Tuning a nanobody against a VRR-NUC domain protein

The target, a VRR-NUC domain-containing protein from metagenomes: MKRVTEETMLKGQVKDYLNIMGVFNYPVLQGMGAYKGIPDRIMHFKGQVHYLEIKKPKGELSPHQITFQEQCKEDKINYHVIRTIEDLQIIIEEQYNE

The starting binder, a 122-residue nanobody: QVQLVESGGGLVQAGASLRLSCAASGSVFSSVNPIFGWYRQAPGKQRELVAAIIGRRGRTNYADSVKGRFTISRDRAKNMVYLQMNSLKPEDTAVYYCNFTGREGGRAEISWGQGTQVTVSS

The site was mostly helical. One stretch of the target offered the nonpolar Tyr17, Ile20 and Met21. Another mixed Glu86, Gln89, Glu93 and Glu94 with Ile90 and Ile92, then ran into a loop bearing Tyr96 and Glu98. The nanobody met this surface with its CDR loops and its framework. Residues are numbered sequentially along each chain, not by an antibody scheme.

All structures and binding outcomes here were computed, not measured. Each candidate carried substitutions in the binder and was compared with the reference, the best design up to that point.

1. Thr101Asp/Arg103His changed CDR3, where Thr101 rested against the target's Gln89 and Glu93, and Arg103 formed a salt bridge with that same glutamate. The candidate was predicted to be a much weaker hit than the reference. It had no reliable pose from which to read contacts. Placing a negative charge near Glu93 while removing a positive one may have caused repulsion, though the two effects could not be separated.

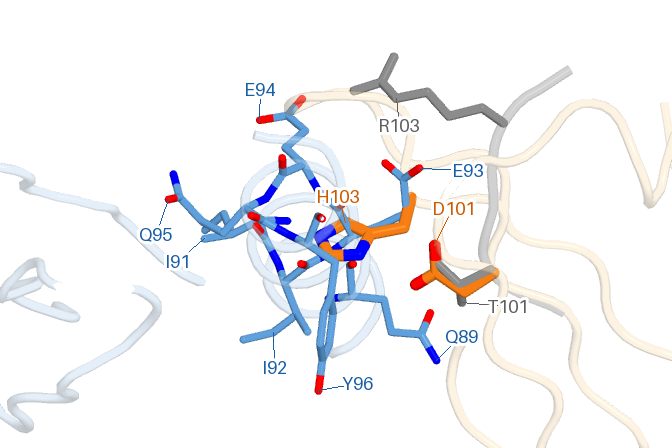
Thr101Asp/Arg103His overlaid on the reference pose near target Gln89 and Glu93, with old side chains gray, new ones orange and target residues blue. Dashes in these pictures mark polar contacts in a single prediction; the text goes by what most predictions agree on, which may be fewer bonds.

2. Asn61Val/Ala108Ile replaced a CDR2 asparagine that hydrogen-bonded to the backbone of target Ile20 and a CDR3 alanine that touched target Ile90. Here the pair sharply lowered predicted binding, and the model could not place the binder with confidence. Valine has no side-chain hydrogen-bonding group, and isoleucine needs more room than alanine, so either could have been responsible.

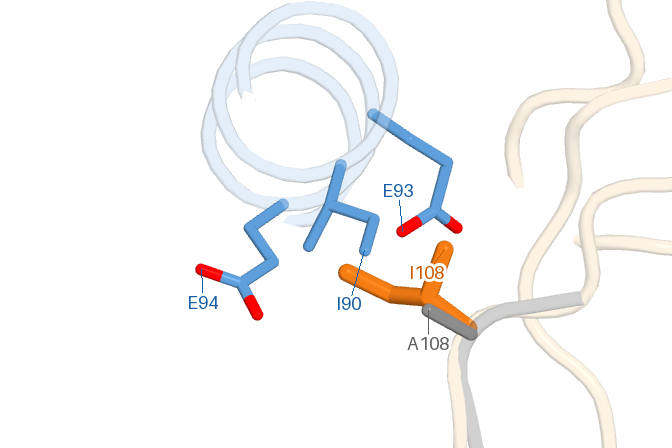
Ala108Ile overlaid on the reference pose beside target Ile90, Glu93 and Glu94.

3. Thr101Gly removed the side chain lying against the target's Gln89 and Glu93. The effect on predicted binding was negative, and the pose became uncertain. Glycine probably left a gap at the helix surface and made CDR3 more flexible.

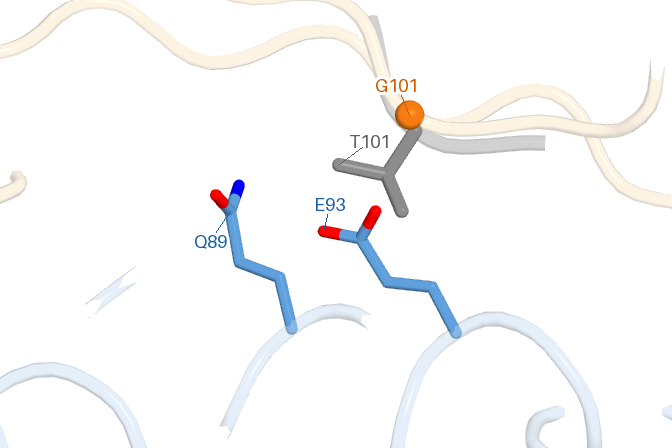
Thr101Gly with target Gln89 and Glu93.

4. Thr101Asn put an amide in place of the threonine facing target Gln89 and Glu93. This binder was a far weaker hit in the predictions, with no dependable pose. Asparagine is uncharged, so repulsion could not be the whole story at this position. Threonine's compact, branched shape may have mattered more than its polarity.

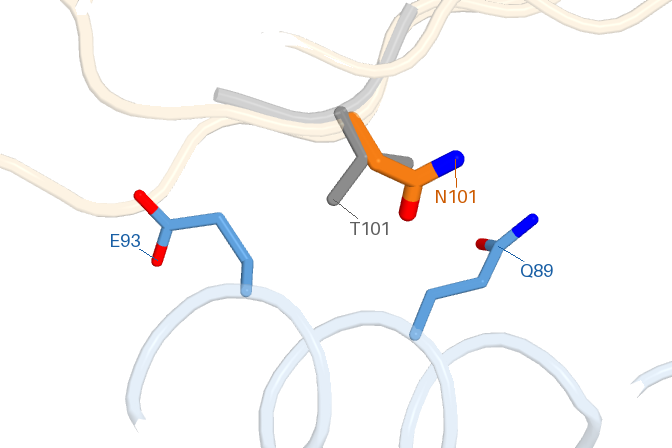
Thr101Asn overlaid on the reference pose near target Gln89 and Glu93.

5. Ile35Thr/Asn61Ile altered a CDR1 isoleucine that contacted the target's Met21 and Tyr96, along with the asparagine bonded to the target's Ile20 backbone. Here modelled binding fell steeply, and no trustworthy complex emerged. The pair plausibly mismatched both spots, putting a hydroxyl against nonpolar surface and a hydrocarbon where a hydrogen bond had been.

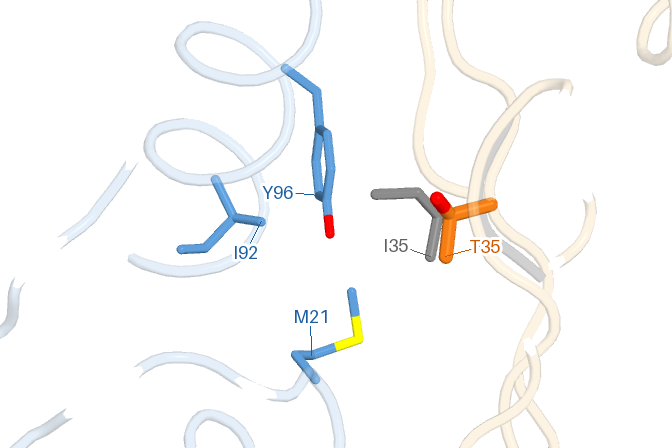
Ile35Thr overlaid on the reference pose beside target Met21, Ile92 and Tyr96.

6. Asn61Met/Thr101Ser changed the residues that met target Ile20 and target Gln89 and Glu93, respectively. The computed effect on binding was negative, and the binder's placement was unresolved. Methionine could not reproduce asparagine's hydrogen bond, while serine kept threonine's hydroxyl but lacked its methyl group. Either loss might have counted.

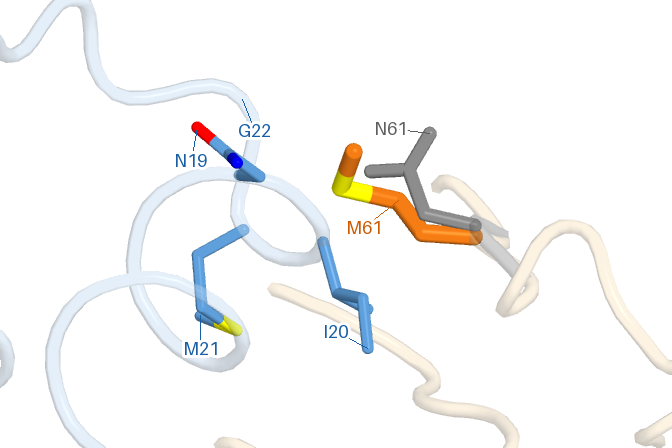
Asn61Met overlaid on the reference pose near target Ile20, Met21 and Gly22.

7. Ile110Lys introduced a positive charge where the CDR3 isoleucine leaned on the target's Glu86 and Ile90. The result was predicted to be a much weaker hit, without a credible pose. A lysine near a glutamate can look attractive, but this position probably served to cover Ile90, a job poorly suited to a flexible, charged side chain.

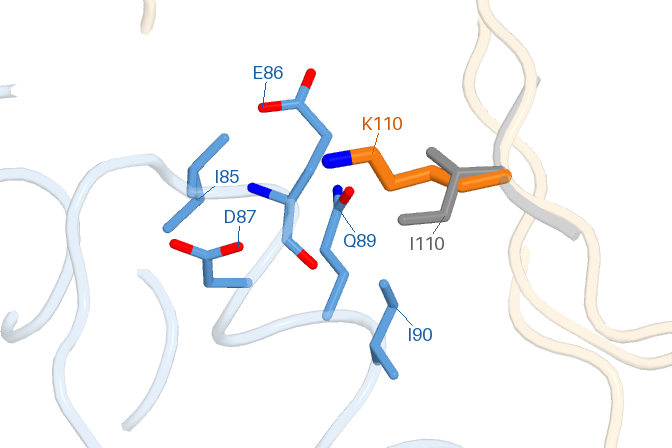
Ile110Lys overlaid on the reference pose near target Glu86, Gln89 and Ile90.

8. Thr101Val exchanged a hydroxyl for a methyl in the side chain touching target Gln89 and Glu93. Here the substitution raised predicted binding, and the candidate became the reference. Valine kept the same partners. It has nearly threonine's shape and is presumably cheaper to bury, since it has no hydroxyl to strip of water. A need for a small, branched side chain would also fit the results with glycine, serine, asparagine and aspartate. Even polar target residues have carbon-rich stems that a nonpolar group can lie against.

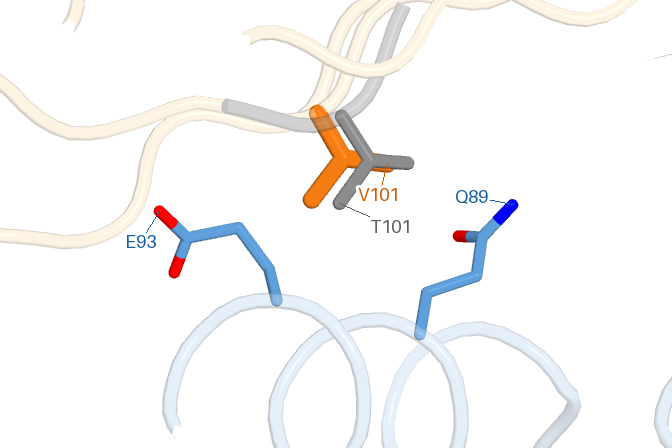
Thr101Val with target Gln89 and Glu93.

9. Arg57Lys kept the charge of a CDR2 residue that had a backbone hydrogen bond with target Glu98. The effect on modelled binding was neutral, and the reference stayed. Lysine made no lasting contact with the target, suggesting that the bond to its last residue had contributed little.

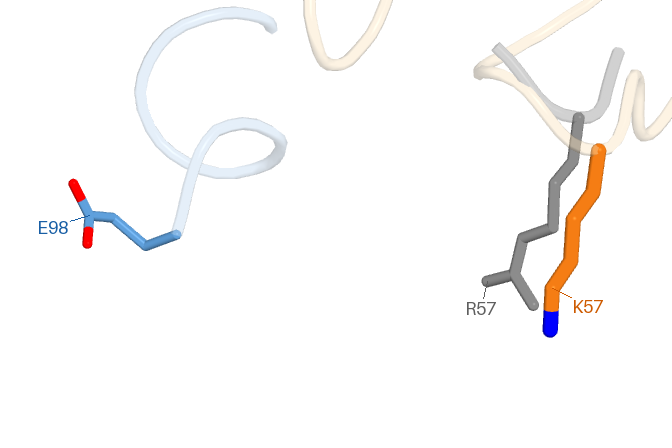
Arg57Lys with target Glu98.

10. Gly55Ala added a methyl group to a CDR2 residue that only grazed target Glu98. The candidate was predicted to be a comparable hit and was not kept. Alanine found no steady partner. Elsewhere, binder Ile35 picked up contact with target Tyr96 while binder Ile54 lost contact with target Met21, shifts that may have offset each other.

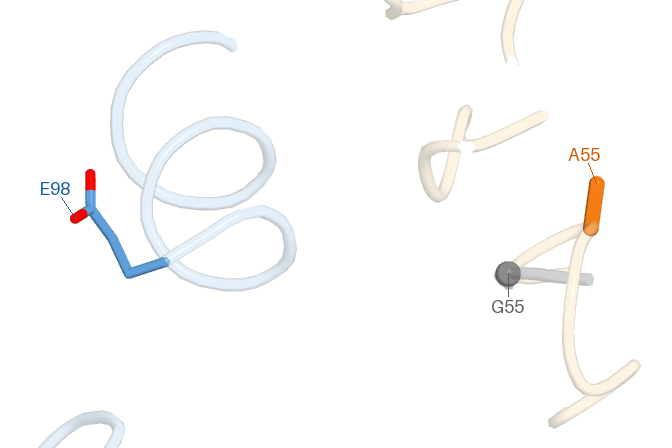
Gly55Ala with target Glu98.

11. Ile54Trp enlarged a CDR2 side chain that touched the target's Met21 and Tyr96. Here predicted binding rose, and tryptophan was carried forward with Val101. It retained both partners and added a hydrogen bond to Tyr96. Its broad ring probably covered this largely nonpolar patch more fully than isoleucine had.

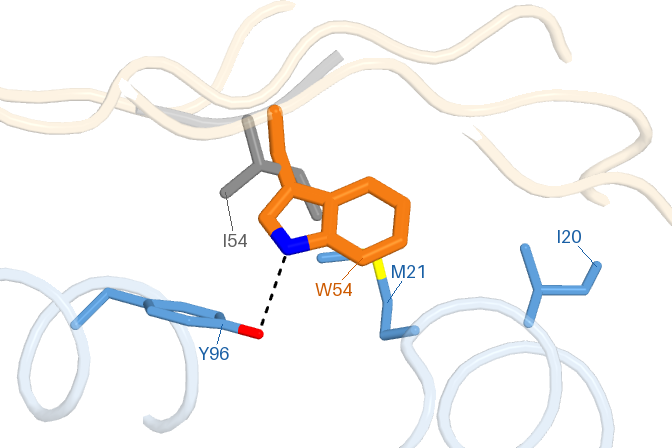
Ile54Trp with target Ile20, Met21 and Tyr96.

12. Arg57Asn/Ile110Val replaced an arginine that by now had no stable target contact and trimmed the isoleucine on target Glu86 and Ile90. The effect on computed binding was positive, and both substitutions entered the reference. Asn57 hydrogen-bonded to target Tyr96, and Val110 added target Gln89 to its partners. The binder's Leu49 and Ala52 also reached target Met21, although its Ile35 lost that contact, and its Trp54 reached target Ile92. The interface seemed to have settled more closely, but neither substitution could be credited alone.

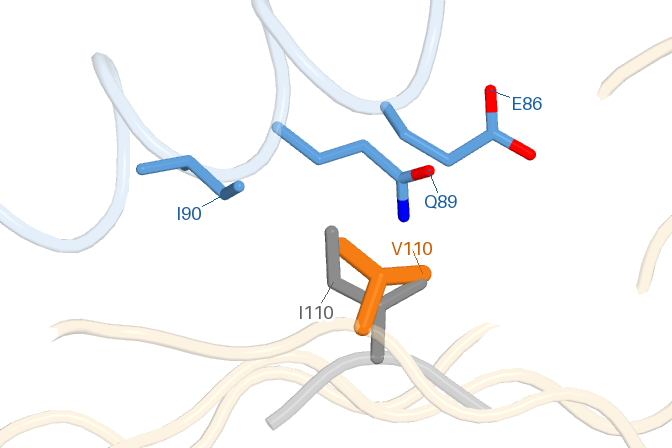
Ile110Val with target Glu86, Gln89 and Ile90.

13. Asn61Val, this time alone, replaced the residue that hydrogen-bonded to the target's Ile20 backbone and touched Ile20 and Met21. This binder was a weaker predicted hit than the reference. Valine still contacted both residues, but the hydrogen bond was gone, and the binder's Asn33, Ala52 and Trp54 each gave up a contact. The amide probably helped position the nanobody, consistent with the setbacks in every earlier pair that made this position nonpolar.

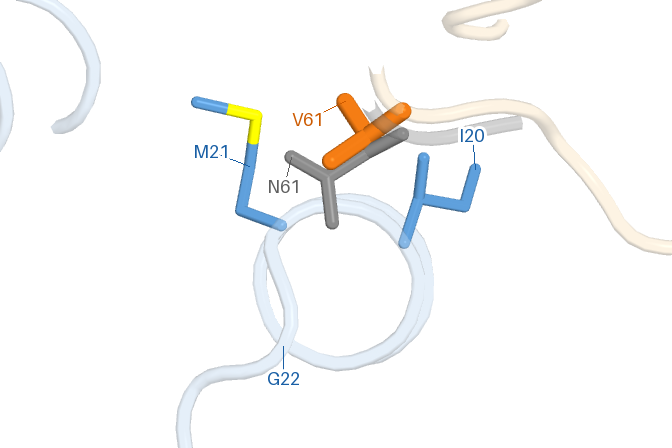
Asn61Val with target Ile20, Met21 and Gly22.

14. Trp54Ile/Arg59Asn restored isoleucine where tryptophan spanned target Met21, Ile92 and Tyr96, and shortened a CDR2 arginine that merely brushed Met21. Here the substitutions lowered predicted binding. Isoleucine did not reach Ile92, Asn59 had no persistent partner, and the bond from binder Asn57 to Tyr96 was among the other losses. Given candidate 11, removing tryptophan was the likelier cause, though position 59 was never tested alone.

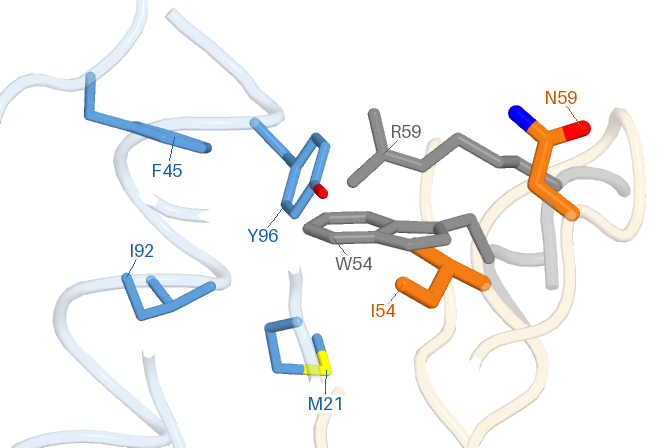
Trp54Ile/Arg59Asn with target Met21, Phe45, Ile92 and Tyr96.

15. Val110Lys put lysine in place of the valine nestled against target Glu86, Gln89 and Ile90. The effect on predicted binding was strongly negative. Lysine retained only Glu86 and formed no salt bridge with it. Binder Arg103 gained one with target Glu94, evidently too little to compensate. As candidate 7 had suggested, this spot appeared to need nonpolar cover for Ile90.

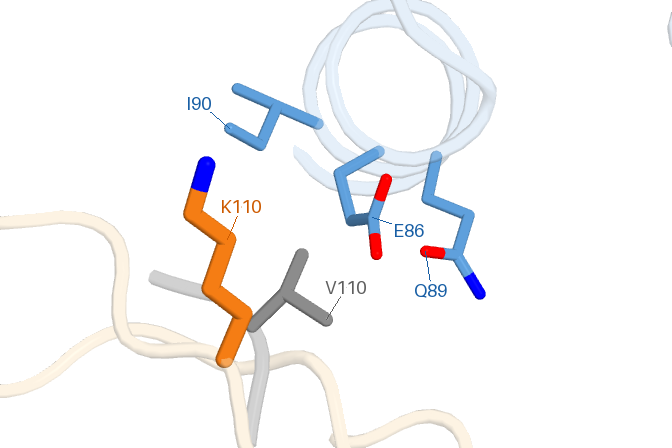
Val110Lys with target Glu86, Gln89 and Ile90.

16. Trp54Phe/Ala108Leu changed the ring on target Met21, Ile92 and Tyr96, and the alanine that touched target Ile90 and Glu94 and made a backbone hydrogen bond with the latter. The candidate was a far weaker hit in the model. Phenylalanine held only Met21, while leucine contacted Ile90 and Glu93 but lost Glu94 entirely. The binder's Asn57 also lost target Tyr96, and its Val110 lost target Gln89. Reduced coverage at 54, crowding at 108, or both could have accounted for the drop.

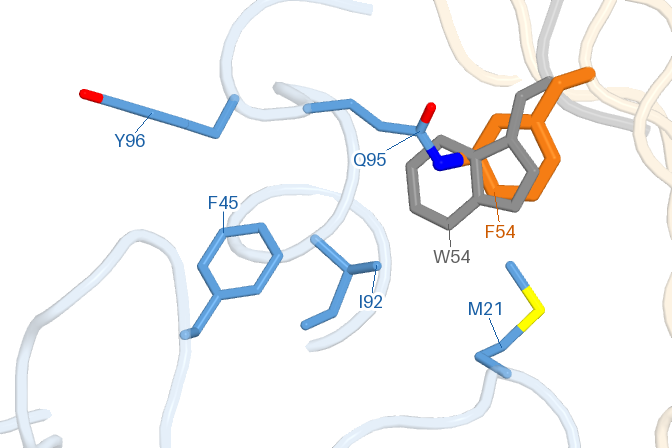
Trp54Phe with target Met21, Ile92 and Tyr96.

17. Trp54Leu/Asn57Leu replaced the tryptophan across target Met21, Ile92 and Tyr96 and the asparagine bonded to Tyr96. Here predicted binding held steady, and the reference was unchanged. Leu54 kept Met21 and Tyr96 but not Ile92. Leu57 lay against target Glu98, and both it and binder Arg56 made backbone hydrogen bonds to that residue. These gains may have made up for the smaller side chain at 54, so tryptophan was not the only workable choice.

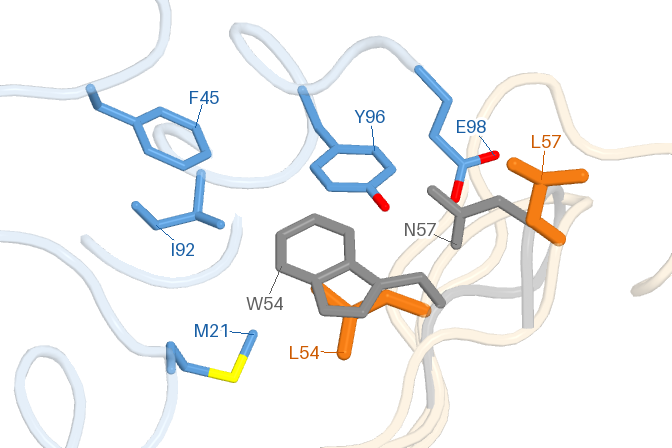
Trp54Leu/Asn57Leu with target Met21, Ile92, Tyr96 and Glu98.

18. Arg103Ser removed the arginine that formed a salt bridge with target Glu93. The computed effect on binding was neutral, and serine was not adopted. It hydrogen-bonded to Glu93 through both backbone and side chain, while the binder's contacts around target Tyr96 rearranged. The positive charge therefore seemed replaceable, which cast more suspicion on the aspartate in candidate 1.

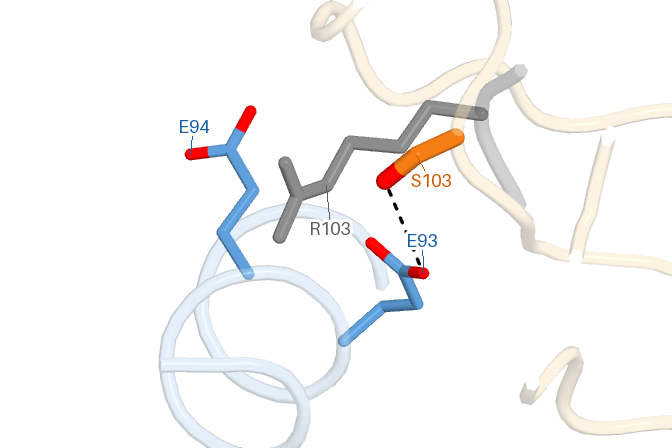
Arg103Ser with target Glu93 and Glu94.

19. Arg107Tyr changed a CDR3 arginine with only a glancing contact to target Glu94. The binder with tyrosine was predicted to be a weaker hit. Tyrosine did not engage the target, and the binder's Ala108 and Val110 lost touch with target Glu94 and Gln89, respectively. The loop may have shifted, or missed a positive charge near this acidic helix, but the contacts did not settle why.

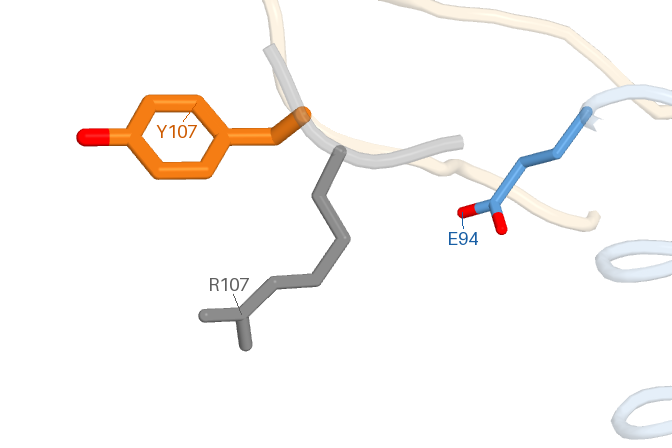
Arg107Tyr with target Glu94.

The best design overall was candidate 12, carrying Ile54Trp/Arg57Asn/Thr101Val/Ile110Val. It had a confidently modelled interface and was predicted to bind far better than the starting nanobody.

Its sequence: QVQLVESGGGLVQAGASLRLSCAASGSVFSSVNPIFGWYRQAPGKQRELVAAIWGRNGRTNYADSVKGRFTISRDRAKNMVYLQMNSLKPEDTAVYYCNFVGREGGRAEVSWGQGTQVTVSS

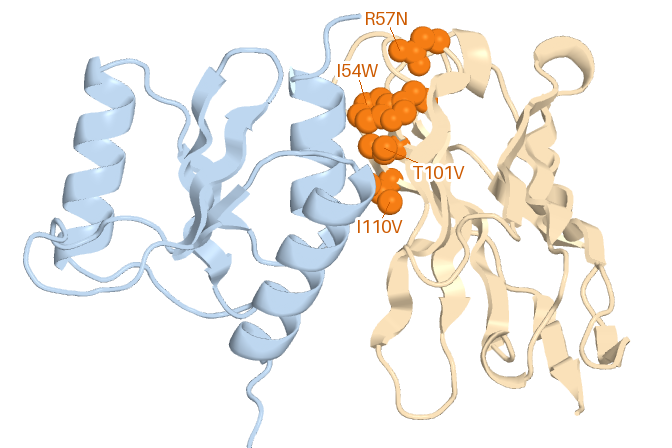
The final complex, with the target pale blue, the binder pale orange and side chains that differ from the start shown as orange spheres.

Against the target's acidic helix, the predictions favored compact, nonpolar side chains. Valine suited binder position 101, beside target Gln89, Ile90 and Glu93, and valine or isoleucine suited 110, over Ile90. Alanine looked safest at 108, although larger residues were tried only in pairs. Position 103 could meet Glu93 with either arginine or serine. The framework's Tyr39 and Trp112, together with CDR3's Asn99, supplied hydrogen bonds to target Gln89 and Glu86, but were never varied.

Over the target's Met21, Ile92 and Tyr96, the predictions favored tryptophan at binder position 54, accompanied by asparagine at 57, with a pair of leucines as a comparable alternative. They also favored keeping the binder's Asn61 for its hydrogen bond to the target's Ile20 backbone.

The choices to avoid, by these predictions, were glycine or more polar replacements at 101, lysine at 110, a nonpolar residue at 61 and tyrosine at 107. Despite its many glutamates, this site appeared to reward close fit and well-placed hydrogen bonds more than added positive charge.